Engineer: The site is a long, mostly helical surface where greasy side chains lie between charged ones, so a binder must bury the first kind while accommodating the second. The target is a Fic/DOC family N-terminal domain from Bacteroidales, and the binder is a 63-residue minibinder.

Target sequence: MSPLKEINAIFVKSNKLINFLYSSMYTPPFTISSRAIHLIADISALVERYAIRMEQEDALLLRKINRIKTIQGSLAIEGNTLSESQITDILDGKHIVAPIREIQEVRNAIKTYNSYHTA

Starting binder: MSKDKKILKQFKKIKATIKKIRKLIRKKKKSKSAKKRAKILEKIIDALEELKKQYEKLEKIRS

A model of the two together, with the target as the first chain:
Amino acid sequence: MSPLKEINAIFVKSNKLINFLYSSMYTPPFTISSRAIHLIADISALVERYAIRMEQEDALLLRKINRIKTIQGSLAIEGNTLSESQITDILDGKHIVAPIREIQEVRNAIKTYNSYHTA
Amino acid sequence: MSKDKKILKQFKKIKATIKKIRKLIRKKKKSKSAKKRAKILEKIIDALEELKKQYEKLEKIRS
């Protein structure tokens, strides 16, 4: 299972648990504390906020993945040897150990890609 | 650790806590003693507290 599919499955499990807990709160025989009610409500709000952010971030994440693949493929034709992982690290502002020329080629490609694909 | 790797690691913790809560709920359903049911409920509340903290940390990682 891909990392994104795994995360989505866990998110679905969270929603199912919340729905079950809410149902249990209002179904006899019913024993619940005020603390439990507040915790369930707080968790539900956090899950909903994360779902909204996840929808926004999914589009950005997919674009980032496509950008990295495009940059790696284009530069490999010209002899650049950096992997998708190394290009990702450069995009994220991390230091990598690689020829300075190849790092600069990646930075230039990132800048060019950003100018065409950011709104 | 990359932000994506931190997010996945955090979701795996959330998955484990959800499993713990489900197991405790099943134990509560099978328990007939009011004393035992109250103790299991406190464990559920403690696990819900942990789940809340895990989602709060997830929000912080993404901010």
């Amino acid at each position: 299972m891909s990392p994104l599919k795994e995360i989505n499955a866990i998110f679905v499990k969270s929603n199912k648990l919340i729905n079950f807990l809410y149902s249990s709160m209002y179904t006899p025989p019913f024993t619940i504390s005020s603390r439990a009610i507040h915790l369930i409500a707080d968790i539900s709000a956090l899950v909903e906020r994360y779902a909204i952010r996840m929808e926004q971030e999914d589009a950005l994440l997919l674009r980032k993945i496509n950008r990295i693949k495009t940059i790696q493929g284009s530069l490999a034709i010209e002899g650049n040897t950096l992997s998708e992982s190394q290009i990702t690290d450069i995009l994220d502002g991390k230091h990598i150990v690689a020829p300075i020329r190849e790092i600069q080629e990646v930075r230039n490609a990132i800048k060019t890609y950003n100018s065409y694909h950011t709104a | 650790m990359s932000k994506d790797k931190k997010i996945l690691k955090q979701f795996k913790k959330i998955k484990a806590t959800i499993k713990k809560i489900r197991k405790l709920i099943r134990k509560k359903k099978k328990s007939k003693s009011a004393k035992k049911r109250a103790k299991i409920l406190e464990k559920i509340i403690d696990a819900l507290e942990e789940l809340k903290k895990q989602y709060e940390k997830l929000e912080k990682i993404r901010s």

Analyst: All structures and outcomes here are model predictions, and experiments might show otherwise. The binder's first helix runs along target Ile7, Ile10, Leu17 and Phe20. Its second covers target Leu39, Ile43, Leu46 and Tyr50.

Engineer: What does p.Asp4Glu + p.Glu59His do?

Analyst: The predicted effect is neutral, so the starting design stays. Binder position 4 has no steady contact either way. In the second helix, His59 gives up the glutamate's salt bridge to target Arg49, but lies against target Leu46, Arg49 and Tyr50 and hydrogen-bonds to the target backbone. The exchange may simply balance out.

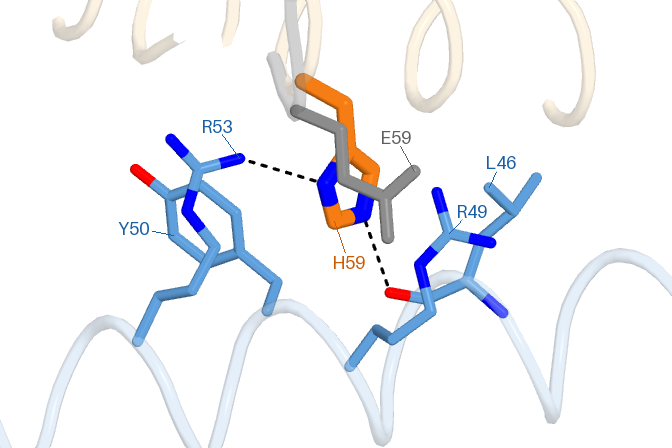
p.Glu59His near target Leu46, Arg49, Tyr50 and Arg53, with the old side chain gray, the new one orange and target residues blue. Only one of the repeated predictions is pictured each time, with dashes for its possible hydrogen bonds; the discussion ignores those that don't recur across predictions.

Engineer: And p.Asp4Glu + p.Lys52Met?

Analyst: That is expected to reduce affinity sharply, and the binder has no reliable placement. Its Lys52 rests on target Leu39 and Ile43 while pairing with target Asp42. Methionine keeps the greasy stem but lacks the charge. Since Glu4 also appears in the neutral step, Met52 is the likelier cause.

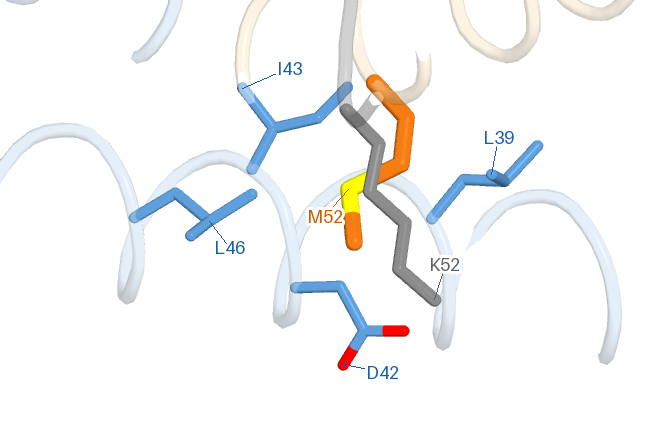
p.Lys52Met beside target Leu39, Asp42, Ile43 and Leu46.

Engineer: How about p.Ile18Leu + p.Ile25Val + p.Tyr55Glu?

Analyst: The predicted effect is strongly negative, with no trustworthy pose. In the starting binder, Ile18 meets target Lys13, Ser14 and Leu17, and Ile25 meets target Phe20. Binder Tyr55 covers target Leu46 and Val47 and hydrogen-bonds to target Ser14. Burying a carboxylate there could be costly, though these replacements cannot be separated.

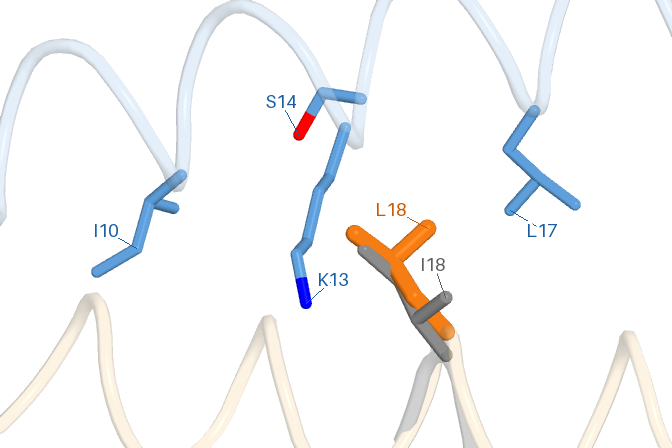
p.Ile18Leu with target Ile10, Lys13, Ser14 and Leu17.

Engineer: What comes of p.Tyr55Gln + p.Arg62Tyr?

Analyst: A large drop in affinity is expected, and the docking is uncertain. Glutamine removes the ring from binder position 55. Near the end of the second helix, tyrosine cannot reproduce Arg62's salt bridge to target Glu57. Either change could contribute.

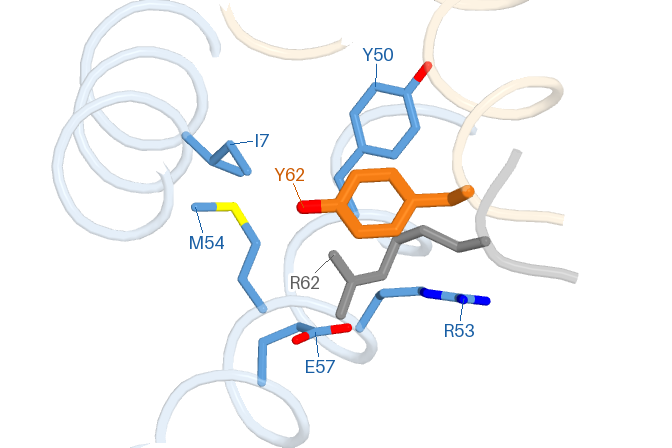
p.Arg62Tyr among target Ile7, Tyr50, Arg53, Met54 and Glu57.

Engineer: Next is p.Asp46Asn + p.Leu51Lys + p.Glu59Met, all in the second helix.

Analyst: The predicted effect is very negative, without a dependable complex. Binder Asp46 has no steady contact, Leu51 touches target Ile43, and Glu59 pairs with target Arg49. His59 loses that pairing without apparent harm, so I suspect the charge that Lys51 brings to a greasy contact.

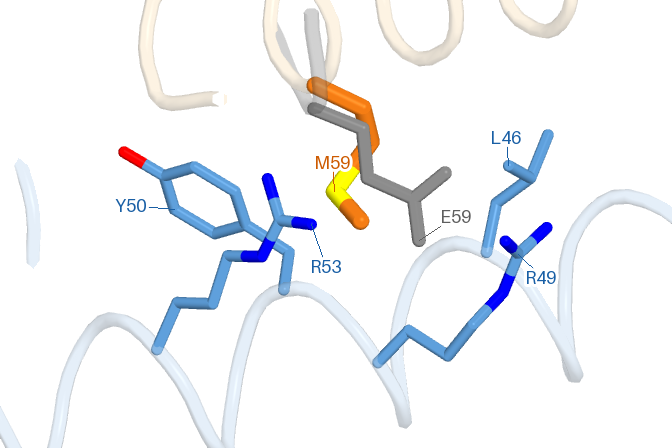
p.Glu59Met near target Leu46, Arg49, Tyr50 and Arg53.

Engineer: In the first helix, what about p.Phe11Tyr + p.Lys15Tyr?

Analyst: The pair is expected to reduce affinity, leaving the binder's position unclear. Binder Phe11 nestles against target Ile7, Ile10 and Tyr50, and Lys15 also leans on that Ile10. An added hydroxyl and another bulky ring may crowd this patch.

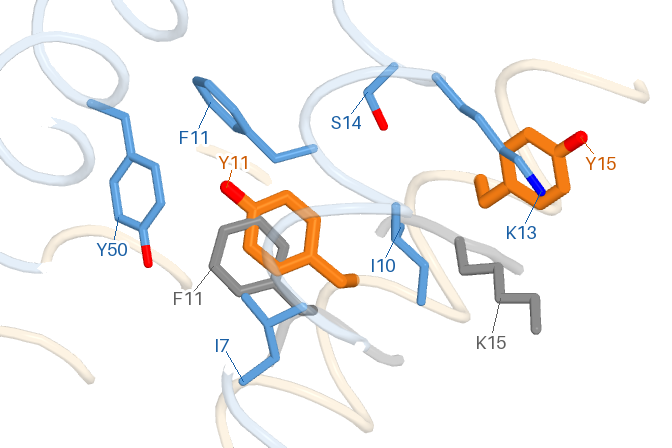
p.Phe11Tyr + p.Lys15Tyr with target Ile7, Ile10, Phe11, Lys13, Ser14 and Tyr50.

Engineer: How does p.Arg22Glu + p.Tyr55Phe fare?

Analyst: Its predicted effect is negative. Binder Phe55 covers target Ile43, Leu46 and Val47 but loses the hydrogen bond to target Ser14. In the first helix, Glu22 settles against target Leu17, which the arginine only grazes, and binder Ile18 loses target Lys13. The missing hydroxyl or an acid beside a leucine could be responsible.

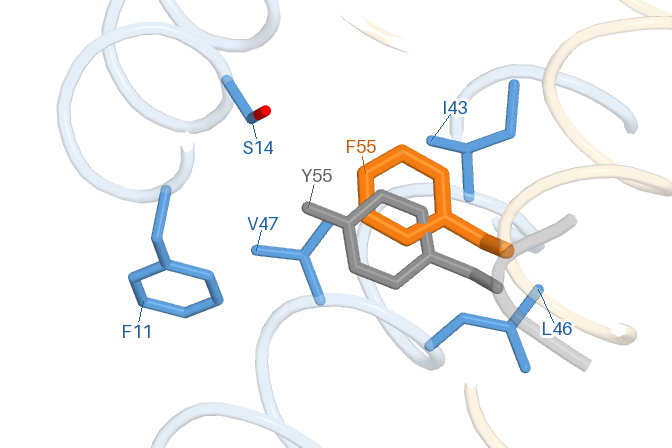
p.Tyr55Phe facing target Phe11, Ser14, Ile43, Leu46 and Val47.

Engineer: And p.Ile7Val + p.Ile14His?

Analyst: Affinity is expected to fall, and no convincing pose emerges. In the first helix, binder Ile7 only brushes the target, whereas Ile14 sits against target Ile10. Polar histidine is plausibly a poorer partner for that hydrocarbon side chain.

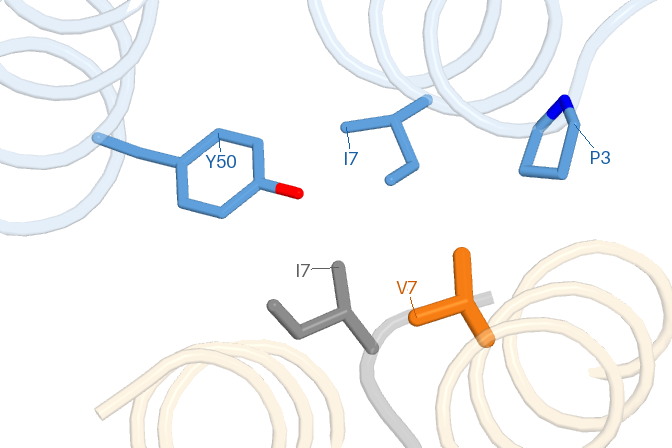
p.Ile7Val near target Pro3, Ile7 and Tyr50.

Engineer: What about p.Ile25Ala + p.Tyr55Ile?

Analyst: Here the predicted effect is negative, and the placement is unreliable. Both binder side chains shrink: alanine has less reach toward target Phe20, and isoleucine offers target Leu46 and Val47 no broad ring. Staying hydrophobic is apparently not enough.

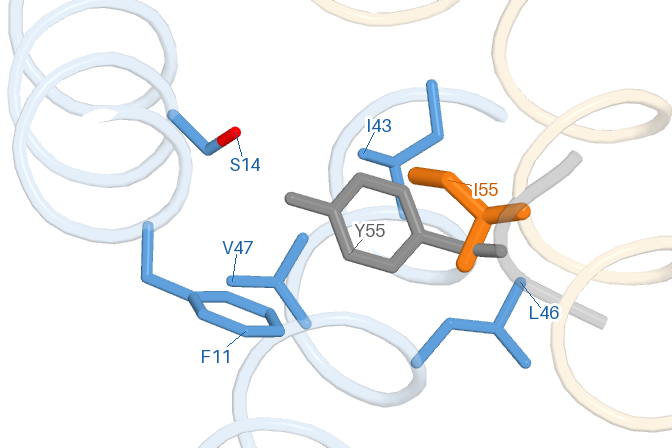
p.Tyr55Ile with target Phe11, Ser14, Ile43, Leu46 and Val47.

Engineer: What happens with p.Glu42Asp + p.Tyr55Gln?

Analyst: This is expected to reduce affinity greatly, with no settled pose. Binder Glu42, in the second helix, has no steady target contact, and aspartate keeps its charge. Gln55 now features in two large losses, which suggests that a flexible amide cannot replace the ring over target Leu46 and Val47.

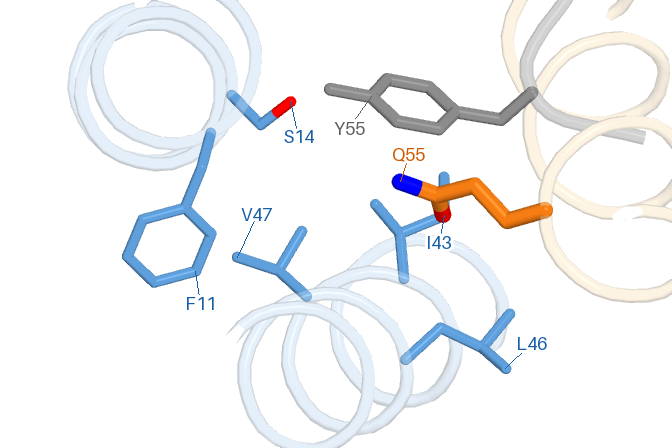
p.Tyr55Gln opposite target Phe11, Ser14, Ile43, Leu46 and Val47.

Engineer: And p.Lys15Trp + p.Tyr55His?

Analyst: The predicted effect is heavily negative, and the binding arrangement is uncertain. Binder His55 retains a ring, but a smaller, more polar one. Trp15 adds bulk where the lysine meets target Ile10. Both aromatic replacements at binder position 15 accompany losses, though neither is isolated.

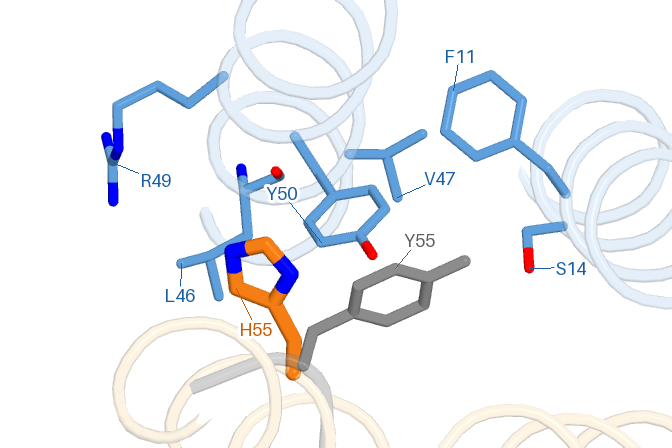
p.Tyr55His, laid onto the earlier design's pose, with target Phe11, Ser14, Leu46, Val47, Arg49 and Tyr50.

Engineer: What does p.Leu8Met + p.Leu41Met give?

Analyst: Expected affinity is essentially unchanged, so the starting design remains the best design so far. In the first helix, Met8 keeps target Ile7 and adds target Glu6. In the second, Met41 reaches target Ile32, where leucine skims target Thr31. These peripheral positions seem to accept either greasy side chain.

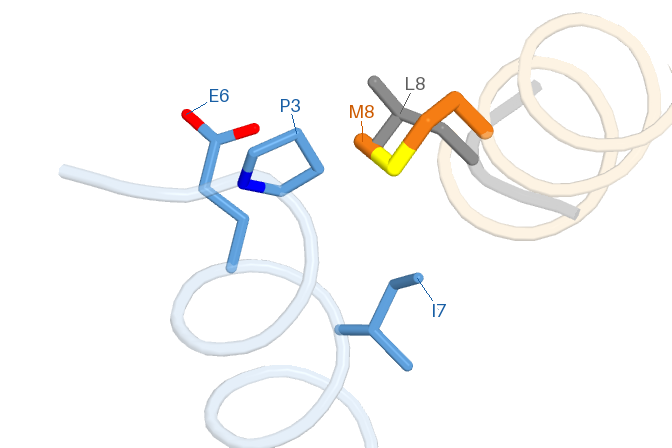
p.Leu8Met beside target Pro3, Glu6 and Ile7.

Engineer: How about p.Lys28Ala + p.Arg62His?

Analyst: The predicted effect is positive, making this the best design so far. Late in the first helix, Lys28 hardly reaches target Thr31, but Ala28 sits against Phe30 in the same target loop. Binder Ile25 and Lys29 join it there, and Lys29 hydrogen-bonds to target Ser24, though binder Ile45 loses target Ala36.

Binder His62 keeps the hydrogen bond to target Tyr50 and lies against target Arg53 and Met54. It gives up the salt bridge to target Glu57 but also removes a positive charge beside that Arg53. Closer loop packing, reduced repulsion or both could explain the gain.

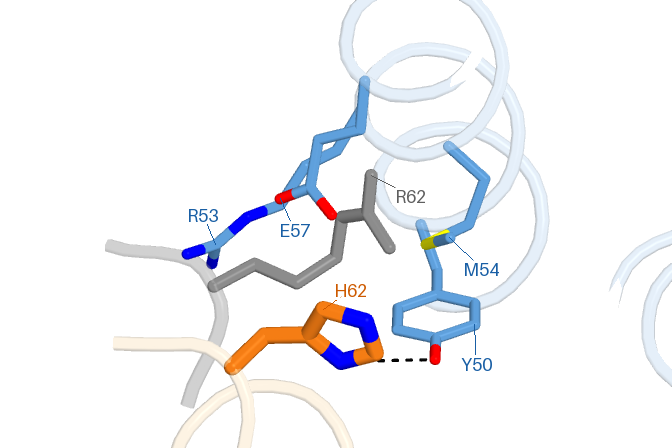
p.Arg62His among target Tyr50, Arg53, Met54 and Glu57.

Engineer: On that design, what does p.Lys52Arg + p.Glu56Phe + p.Leu58His do?

Analyst: It is expected to reduce affinity substantially and is not kept. Binder Arg52 still pairs with target Asp42 but comes near the like charge of target Arg35. Phe56 largely loses the glutamate's contact with target Leu46, while His58 stays on target Tyr50 and hydrogen-bonds to target Asp58. The pose shifts, and binder Ile18 loses target Lys13 and Ser14. Keeping the salt bridge apparently does not secure the fit.

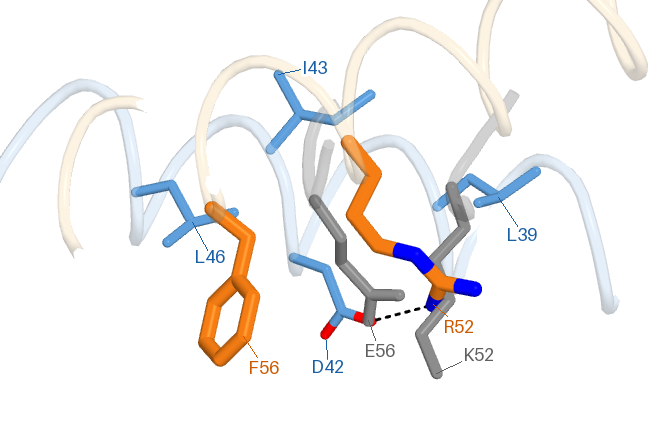
p.Lys52Arg + p.Glu56Phe with target Leu39, Asp42, Ile43 and Leu46.

Engineer: And p.Phe11Asn + p.His62Tyr?

Analyst: The predicted effect is about nil, so binder Phe11 and His62 stay. Asn11 loses target Glu6 and Ile7 but keeps Ile10 and hydrogen-bonds to target Tyr50. Tyr62 lies along target Tyr50 and Arg53 with backbone hydrogen bonds, losing Met54. Its tolerance here points further toward Gln55 in their earlier joint loss.

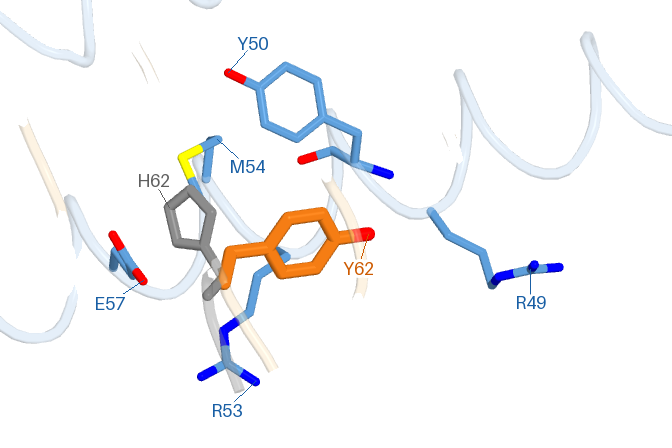
p.His62Tyr near target Arg49, Tyr50, Arg53, Met54 and Glu57.

Engineer: What about p.Ile25Val + p.Tyr55Trp?

Analyst: This is expected to enhance affinity and becomes the best design so far. Binder Trp55 loses the hydrogen bond to target Ser14, but keeps Leu46 and Val47 and extends to target Phe11 and Tyr50. Val25 loses target Leu21 while holding Phe20 and Phe30.

Neither replacement is isolated, but broad aromatic coverage between the target helices would fit the losses with every smaller residue at binder position 55. The Ser14 bond appears dispensable when a larger ring fills the space.

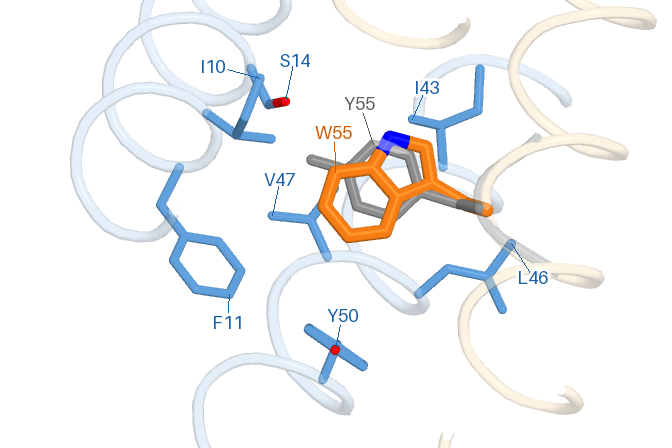
p.Tyr55Trp with target Ile10, Phe11, Ser14, Ile43, Leu46, Val47 and Tyr50.

Engineer: From there, how does p.Phe11Leu + p.Arg22Tyr + p.Ser63Asn fare?

Analyst: The predicted effect is positive, and all three are carried forward. Binder Leu11 keeps target Ile7 and Ile10, exchanging Tyr50 for Glu6. Nearby, binder Asp4 and Ile7 reach target Pro3, while Lys15 leaves Ile10. Where arginine makes only glancing contact, Tyr22 covers target Leu17 and Phe20 and hydrogen-bonds to the leucine's backbone. At the binder's tail, Asn63 hydrogen-bonds to target Arg53, which serine scarcely reaches. Any of these may contribute.

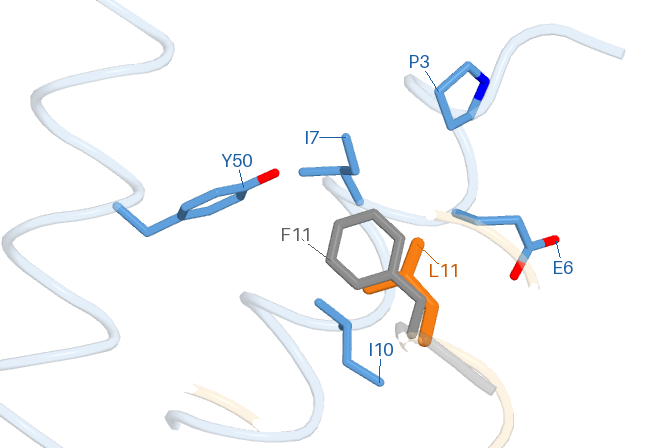
p.Phe11Leu beside target Pro3, Glu6, Ile7, Ile10 and Tyr50.

Engineer: Which design is best overall?

Analyst: This one, with a confidently modelled interface and a strongly positive predicted effect relative to the start. It carries p.Phe11Leu + p.Arg22Tyr + p.Ile25Val + p.Lys28Ala + p.Tyr55Trp + p.Arg62His + p.Ser63Asn.

Final binder: MSKDKKILKQLKKIKATIKKIYKLVRKAKKSKSAKKRAKILEKIIDALEELKKQWEKLEKIHN

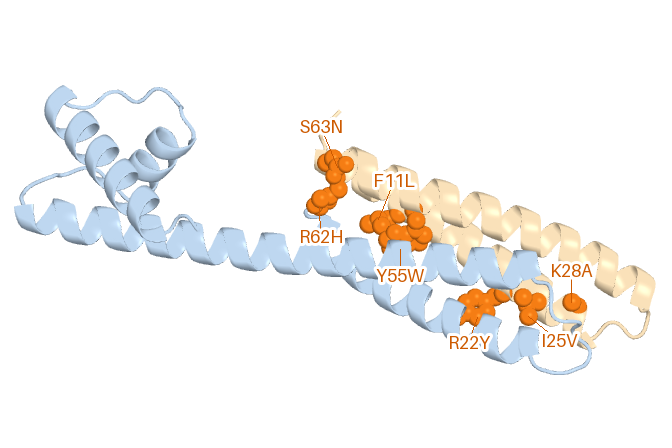
The whole final complex, with the target pale blue, the binder pale orange and side chains that differ from the start as orange spheres.

Engineer: So what does this target want from a binder?

Analyst: With the caution that replacements come in groups, the predictions favor a large aromatic at binder position 55, preferably tryptophan, spanning target Phe11, Leu46, Val47 and Tyr50. Binder Leu48 and Leu51 cover target Ile43, and Lys52 pairs with target Asp42.

Along the first helix, they favor aliphatic side chains at 11, 14, 18 and 21, tyrosine at 22 over target Leu17 and Phe20, and compact valine and alanine at 25 and 28 against target Phe30. Near target Arg53, uncharged hydrogen-bonding residues suit binder positions 62 and 63.

They argue against smaller or charged residues at binder position 55, replacing Lys52, polar side chains at 14 or 51, and bulky rings at 15.